# Side-chain substitutions in a minibinder against a YbaB/EbfC protein

The target is a YbaB/EbfC DNA-binding family protein from Actinoplanes.

Target sequence: MTETTDRAADQALRNDLANVYGRYEELRSGVDELQRSLATMQVSATSPDGLVRATVNADGDLVDLRLDQQACREWNVETLARVIVETVQHASAGKHRQVEQLVTTHRPPDETA

Starting binder sequence: SELYEEVEFIVEAAFEAAELTGNKKFALRALASFAREEELFEIVLEIVKEKYPEYYNDFIEMFKKLFPDEYEKYKKYVN

Computed backbone of the complex, before any changes:
Amino acid sequence: MTETTDRAADQALRNDLANVYGRYEELRSGVDELQRSLATMQVSATSPDGLVRATVNADGDLVDLRLDQQACREWNVETLARVIVETVQHASAGKHRQVEQLVTTHRPPDETA
Amino acid sequence: SELYEEVEFIVEAAFEAAELTGNKKFALRALASFAREEELFEIVLEIVKEKYPEYYNDFIEMFKKLFPDEYEKYKKYVN
Repeated sequence: MTETTDRAADQALRNDLANVYGRYEELRSGVDELQRSLATMQVSATSPDGLVRATVNADGDLVDLRLDQQACREWNVETLARVIVETVQHASAGKHRQVEQLVTTHRPPDETA
Repeated sequence: SELYEEVEFIVEAAFEAAELTGNKKFALRALASFAREEELFEIVLEIVKEKYPEYYNDFIEMFKKLFPDEYEKYKKYVN
């Protein structure tokens, strides 16, 4: 009885450690996947008139800027500058939403009834 | 020449955007992102050297950081 009880306790401890390690590996794998998705993320926005397109990465850094020639012919410098800033701000807002969705996707499910 | 004038206008707009945001790195990122083609890179470099010389080295460092493969191909235009 005592020896059998000691074996049951040892087995329960081994099972608990295996479960903890398994949860660690699942969490680590989820973090790795999230980091990879963020590393490749690019989010774009276009100005309402379609003349400016800006693309940002997950850090919010501008990595692509496309300008239609019509913007250069129809706008002054101040207007183009303002539209560039606003377009980048829209891309950044979209990036924030996409990051939030990505984090939610990698969150462990709640244990709710 | 028409391309040169369009690029000059875009460079001016990028630095105006930096003034609006109080963020000089914004202009450098915008210009680097725009200048990913060889001809555009050469023209942007020339304009920054002539009109915004205080940002010349910063632009080169930003381009190198963001687009190292393109930089290796275009560094022949850098003094």

All structures and binding outcomes described here are computational predictions, not measurements.

## The binder's first helix

The first candidate combines Glu6→Asp and Ala13→Asp in the binder's first helix, where Glu6 hydrogen-bonds to target Gln69 and Ala13 rests on target Leu80. The pair is predicted to impair binding severely, and no reliable pose emerges. Burying a carboxylate against leucine is a plausible cause, although the shorter side chain at position 6 may contribute.

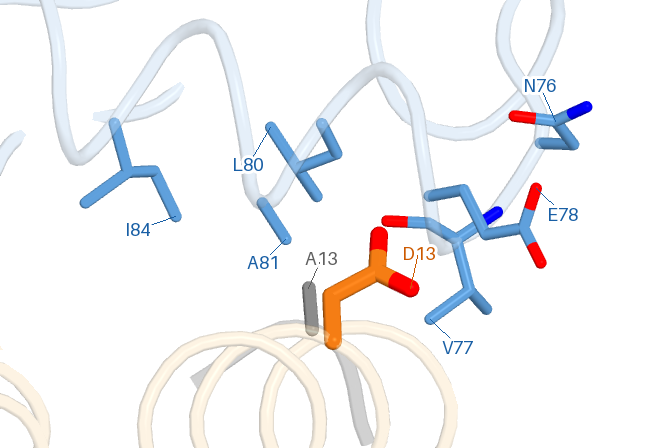
Ala13→Asp overlaid on the earlier pose near target Val77, Leu80 and Ala81, with the old side chain gray, the new one orange and target residues blue. The close-ups each come from a single predicted structure, whose polar contacts are dashed; some don't hold up in repeat predictions, and the text doesn't count them.

Next, Glu6→Pro accompanies Glu16→Arg. Binder Glu16 lies against target Val77, Ala81 and the like-charged Glu78. Computed binding goes down, and the binder's placement becomes uncertain. Arginine should relieve the charge repulsion, but proline may disturb the helix, and the two effects cannot be separated.

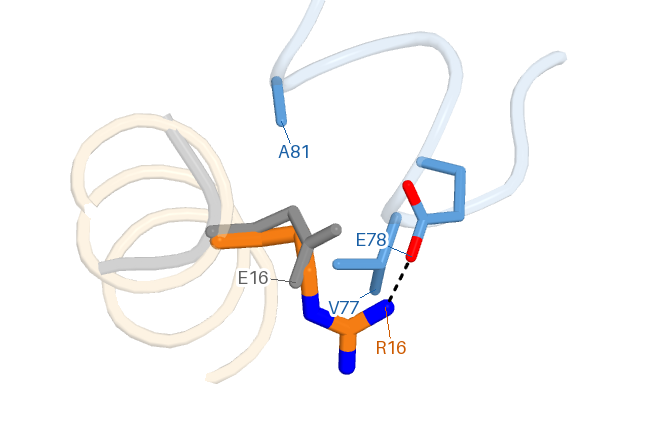
Glu16→Arg beside target Val77, Glu78 and Ala81.

## The second helix and the target strand

Phe34→Ile replaces an aromatic ring in the binder's second helix that contacts target Leu67. This substitution is predicted to boost binding and becomes the baseline. Ile34 only grazes target Leu65, but its neighbours shift: binder Phe26 reaches target Leu62, and Arg29 takes over from Ser33 in hydrogen-bonding to the Leu62 backbone. The smaller side chain may let the helix settle more comfortably against the strand.

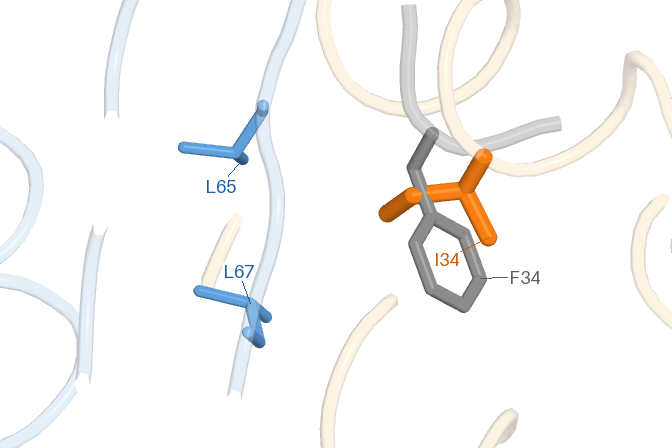
Phe34→Ile with target Leu65 and Leu67.

In this baseline, binder Ser33 hydrogen-bonds to target Asp64 and to the backbone of Leu65. Ser33→Asp is expected to reduce affinity sharply, and it leaves no dependable pose. The likely reason is that a hydrogen-bond donor gives way to a negative charge directly beside Asp64.

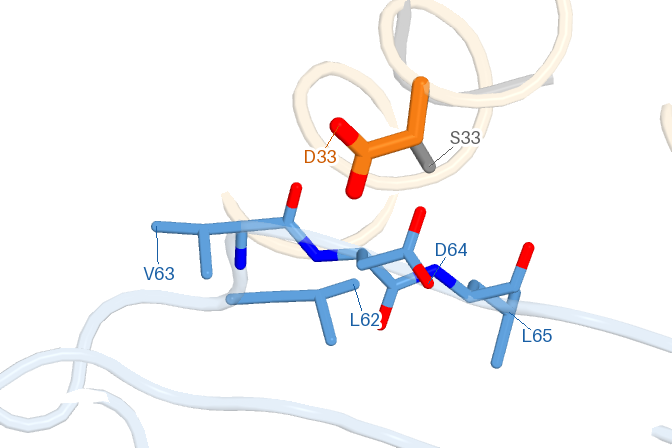
Ser33→Asp overlaid on the earlier pose along target Leu62, Val63, Asp64 and Leu65.

Ser33→Val removes the same hydroxyl, here together with Ala30→Val at a binder position that lightly brushes target Leu62 and Leu65. The candidate is predicted to improve binding, and both valines are carried forward. Val33 lies across target Val63, Asp64 and Leu65, while Val30 remains in marginal contact. Nonpolar packing appears able to replace the serine's hydrogen bonds, though neither substitution can be credited alone.

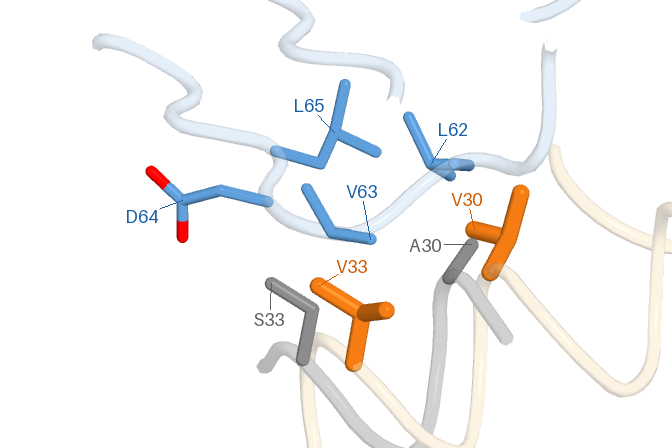
Ser33→Val and Ala30→Val against target Leu62, Val63, Asp64 and Leu65.

## The target helix and the Asp61–Leu62 loop

Ala13→Met and Thr21→Gly alter two sites on the binder's first helix. Ala13 now touches target Leu80 and Ala81, and Thr21 meets target Val85. Computed binding goes down steeply, with no well-defined complex. Methionine may be too long for the space between the helices, while glycine gives up a contact and tends to destabilize a helix.

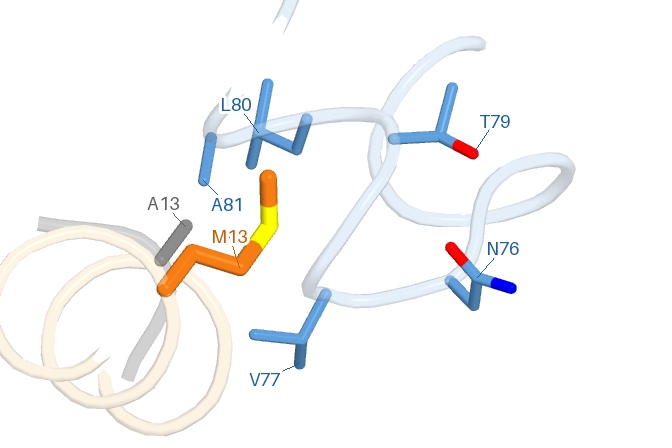
Ala13→Met overlaid on the earlier pose near target Val77, Leu80 and Ala81.

The following candidate pairs Phe26→Tyr with Arg29→Leu. Binder Phe26 sits on target Ile84 and Val88, while Arg29 forms a salt bridge with target Asp61 and a hydrogen bond to the Leu62 backbone. Together they are predicted to diminish binding greatly, and the pose is unresolved. Leucine can make neither of the arginine's polar interactions, which offers one explanation, but the added tyrosine hydroxyl is not excluded.

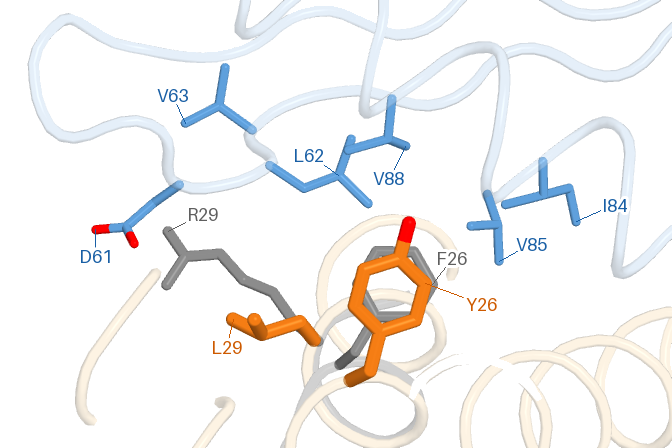
Phe26→Tyr and Arg29→Leu among target Asp61, Leu62, Ile84 and Val88.

Phe26→Gln replaces the same ring, alongside Glu16→Gln where the binder meets target Val77 and Ala81. The pair is expected to reduce affinity substantially. Gln16 keeps those contacts and adds target Glu78, whereas Gln26 only skims Leu62 and Val88, and binder Arg29 loses its hold on Leu62. This pattern suggests that the hydrophobic patch misses the ring, although position 26 is not changed in isolation.

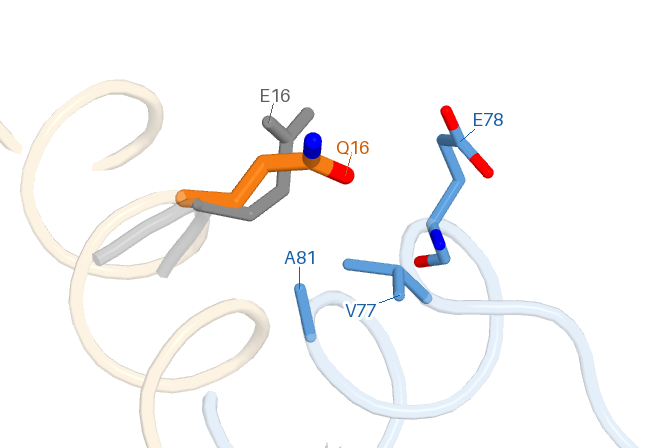
Glu16→Gln beside target Val77, Glu78 and Ala81.

Leu20→Lys is a single substitution at a binder residue that covers target Ala81 and Arg82. Computed binding goes down markedly. Lys20 loses both contacts and makes only a glancing approach to target Glu78. The site probably needs hydrophobic cover, and a positive charge near Arg82 may add to the cost.

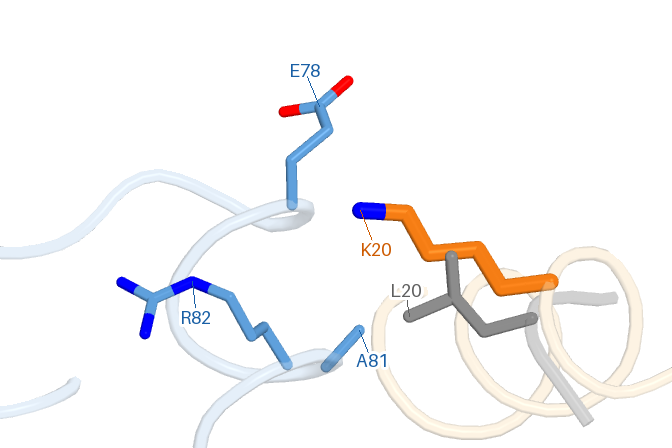
Leu20→Lys near target Glu78, Ala81 and Arg82.

Thr21→Val, at the contact with target Val85, comes with Leu66→Val in the binder's fourth helix, which has no persistent contact with the target. This candidate is predicted to boost binding and becomes the baseline. Val21 still meets Val85, binder Val66 makes no lasting contact, and the Arg29 salt bridge to target Asp61 disappears. A methyl in place of a hydroxyl should suit Val85, but an indirect effect from position 66 is also possible.

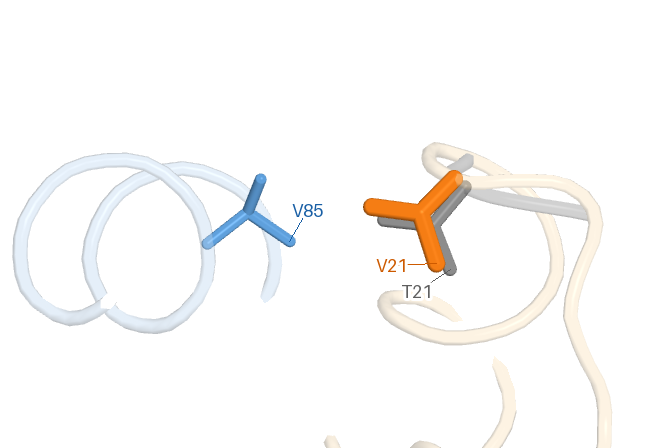
Thr21→Val against target Val85.

## Side-chain size across both helices

Glu12→Asp shortens a binder residue touching target Val77, and Val33→Leu lengthens one that now spans target Leu62 through Leu65. Computed binding is essentially unchanged, so the baseline stays. Asp12 keeps its contact, and binder Glu6 hydrogen-bonds to target Gln69, but Leu33 and its neighbour Ile34 both lose target Leu65. Small gains and losses may cancel.

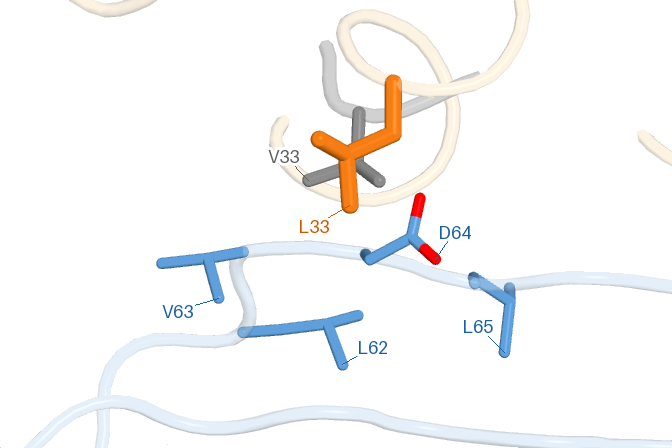
Val33→Leu along target Leu62, Val63, Asp64 and Leu65.

Ala17→Val enlarges the binder residue facing target Ala81, while Arg29→Ile removes the side chain that contacts target Asp61 and hydrogen-bonds to the Leu62 backbone. The combination is predicted to impair binding heavily and yields no credible pose. Crowding at Ala81, loss of the hydrogen bond, or both could be responsible.

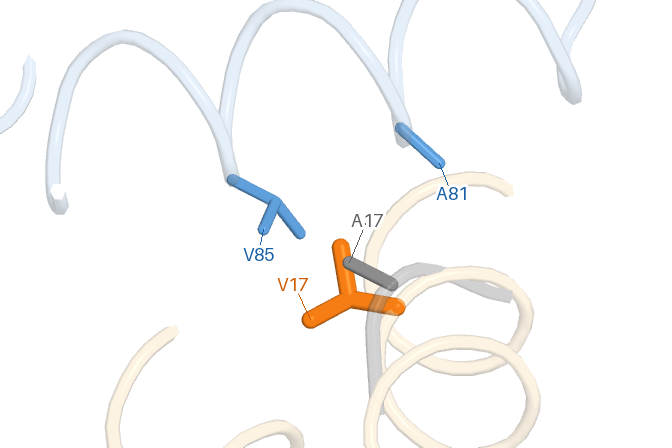
Ala17→Val near target Ala81 and Val85.

Glu6→Pro returns, now with Ala13→Ile. In the current baseline, binder Glu6 touches target Cys72 and Ala13 touches target Leu80. A large drop in affinity is expected, and the binder has no settled position. Aspartate, methionine and isoleucine at position 13 all accompany steep predicted losses, which suggests a tight space, although each comes with a second substitution.

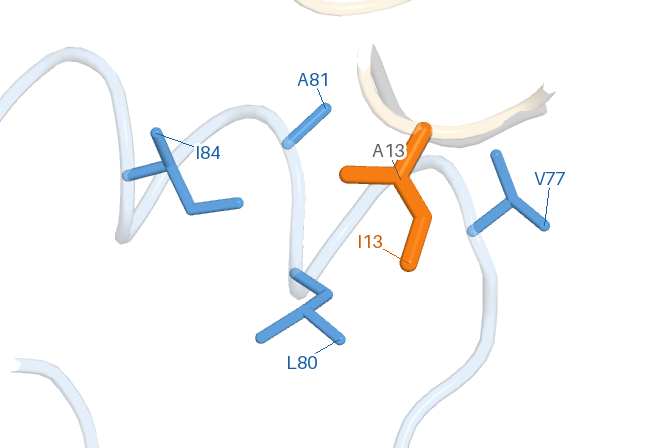
Ala13→Ile among target Val77, Leu80, Ala81 and Ile84.

## Larger side chains along the target helix

Binder Phe9 contacts target Cys72, Asn76, Val77 and Leu80. Phe9→Leu is combined with Lys25→Asn, at a second-helix position without lasting target contact. The pair is predicted to leave binding about the same and is not adopted. Leu9 retains all of those contacts except Asn76, so an aliphatic side chain seems adequate for this largely nonpolar site.

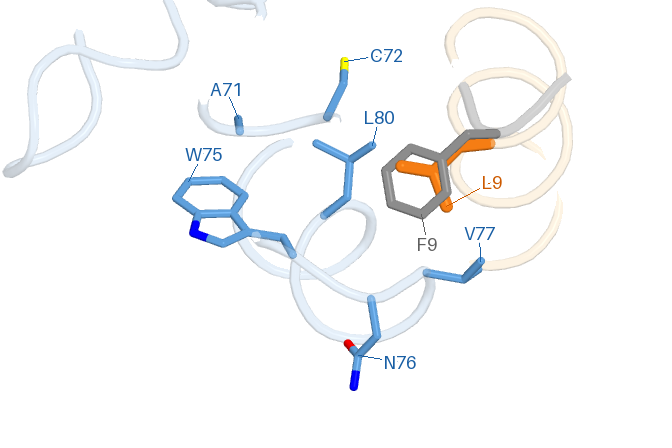
Phe9→Leu among target Cys72, Asn76, Val77 and Leu80.

Phe26→Tyr now appears alone, adding a hydroxyl to the binder ring that rests on target Ile84 and Val88. Computed binding holds roughly level, and phenylalanine stays. Tyr26 moves onto target Val85, apparently finding comparable hydrophobic contact. This tolerance points to Arg29→Leu as the likelier cause of the earlier paired loss, although the baseline has since changed.

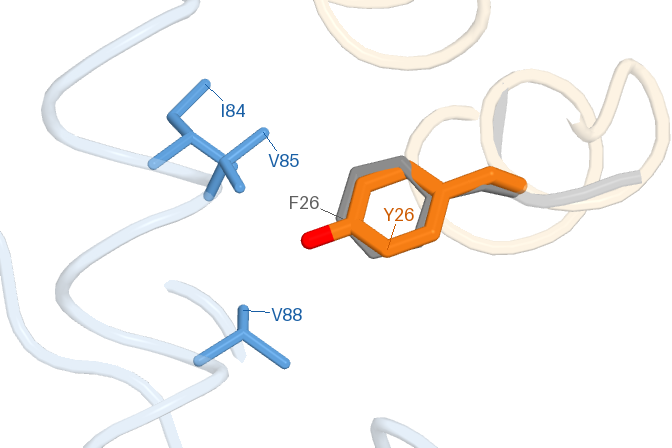
Phe26→Tyr beside target Ile84, Val85 and Val88.

Leu20→Tyr puts a ring where the binder's leucine now spans target Ala81, Arg82 and Val85. No appreciable change in affinity is expected, and the baseline is retained. Tyr20 keeps only Val85, which binder Phe26 now also touches. Unlike lysine, a large uncharged side chain appears to preserve enough nonpolar packing.

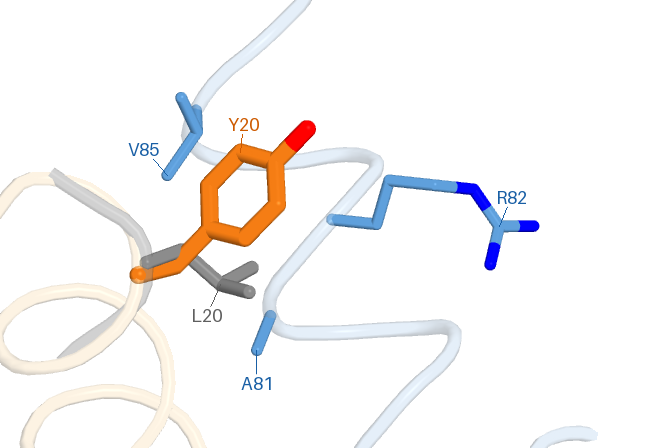
Leu20→Tyr near target Ala81, Arg82 and Val85.

Glu16→Ile and Ala17→Tyr change adjacent binder residues that both meet target Ala81, with Glu16 also touching Val77. The candidate is predicted to diminish binding drastically, and no stable arrangement is found. A tyrosine probably cannot fit where alanine lies against alanine, though the isoleucine may share the blame.

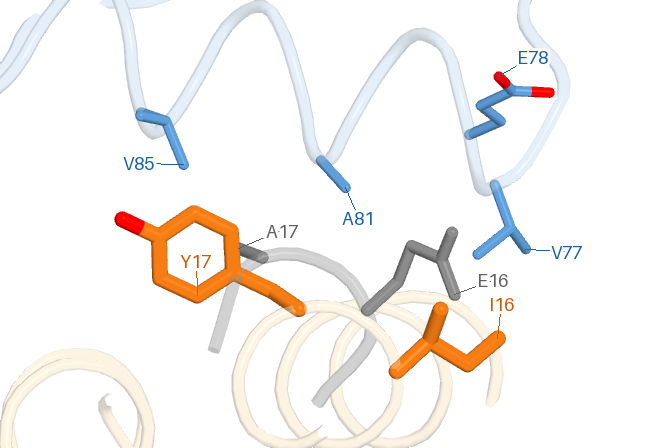
Ala17→Tyr and Glu16→Ile overlaid on the earlier pose near target Val77, Glu78, Ala81 and Val85.

Phe9→Ile and Leu20→Met exchange hydrophobic binder residues at two sites, one around target Cys72, Val77 and Leu80, the other over Ala81, Arg82 and Val85. Computed binding scarcely moves, and neither substitution is kept. Met20 reproduces the leucine's contacts, while Ile9 touches its site only lightly. Both positions seem to accept a range of nonpolar shapes.

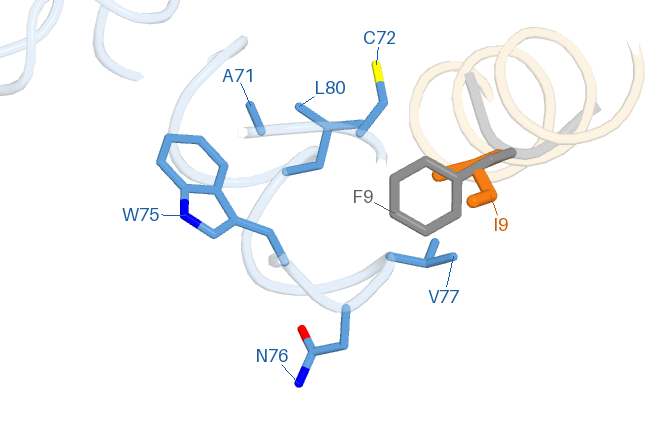
Phe9→Ile among target Cys72, Val77 and Leu80.

Ala17→Tyr, opposite target Ala81, is also paired with Val30→Leu, where the binder just reaches target Leu62 and Leu65. This is predicted to impair binding severely, again without a trustworthy pose. Every enlargement of Ala17 coincides with a large predicted loss, consistent with crowding, although a clash from Leu30 cannot be ruled out.

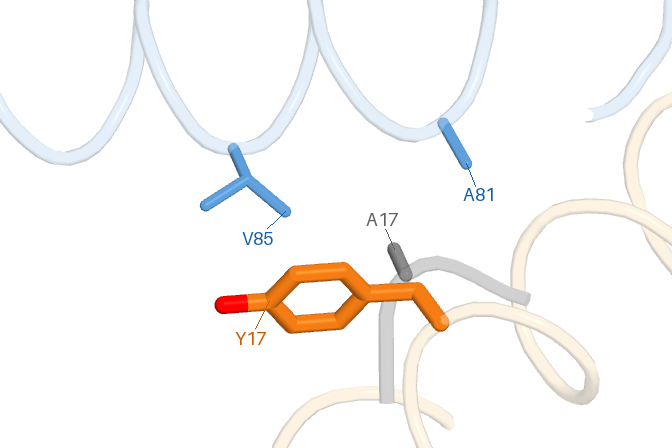
Ala17→Tyr near target Ala81 and Val85.

## What the predictions favor

The best design carries Phe34→Ile, Ala30→Val, Ser33→Val, Thr21→Val and Leu66→Val. Its interface is modelled with confidence, and it is expected to enhance affinity greatly over the starting design.

Final binder sequence: SELYEEVEFIVEAAFEAAELVGNKKFALRVLAVIAREEELFEIVLEIVKEKYPEYYNDFIEMFKKVFPDEYEKYKKYVN

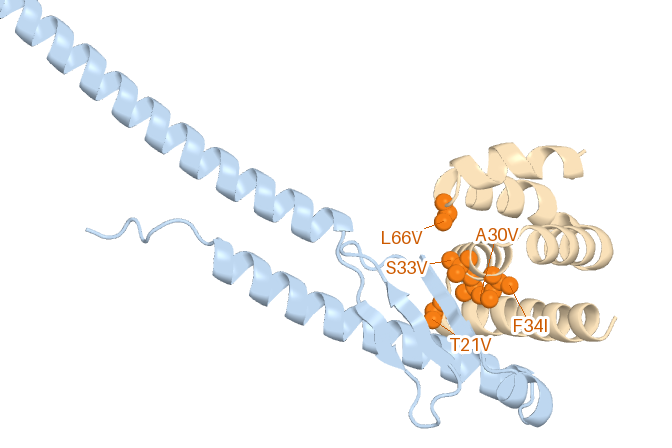
The whole final complex, with the target pale blue, the binder pale orange and side chains that differ from the start as orange spheres.

The predictions favor a mostly hydrophobic, closely fitted surface. Along the target helix, binder positions 9, 20 and 26 call for sizeable nonpolar or aromatic side chains, with some freedom of shape: Phe, Leu or Ile at 9, Leu, Met or Tyr at 20, and Phe or Tyr at 26. Alanine is favored at 13 and 17, facing target Leu80 and Ala81, and valine suits position 21 against Val85.

Along the target strand and loop, the predictions favor compact nonpolar residues, with valine at binder positions 30 and 33 and isoleucine at 34. Leucine is also tolerated at 33. Arg29 appears worth keeping, perhaps more for its hydrogen bond to the target Leu62 backbone than for a salt bridge.

The clearest things to avoid are aspartate at binder position 33, beside target Asp64, and lysine at 20, each predicted to be very costly on its own. Evidence from paired substitutions also argues against larger residues at 13 or 17, glutamine at 26, aliphatic replacements for Arg29, and proline at 6 or glycine at 21.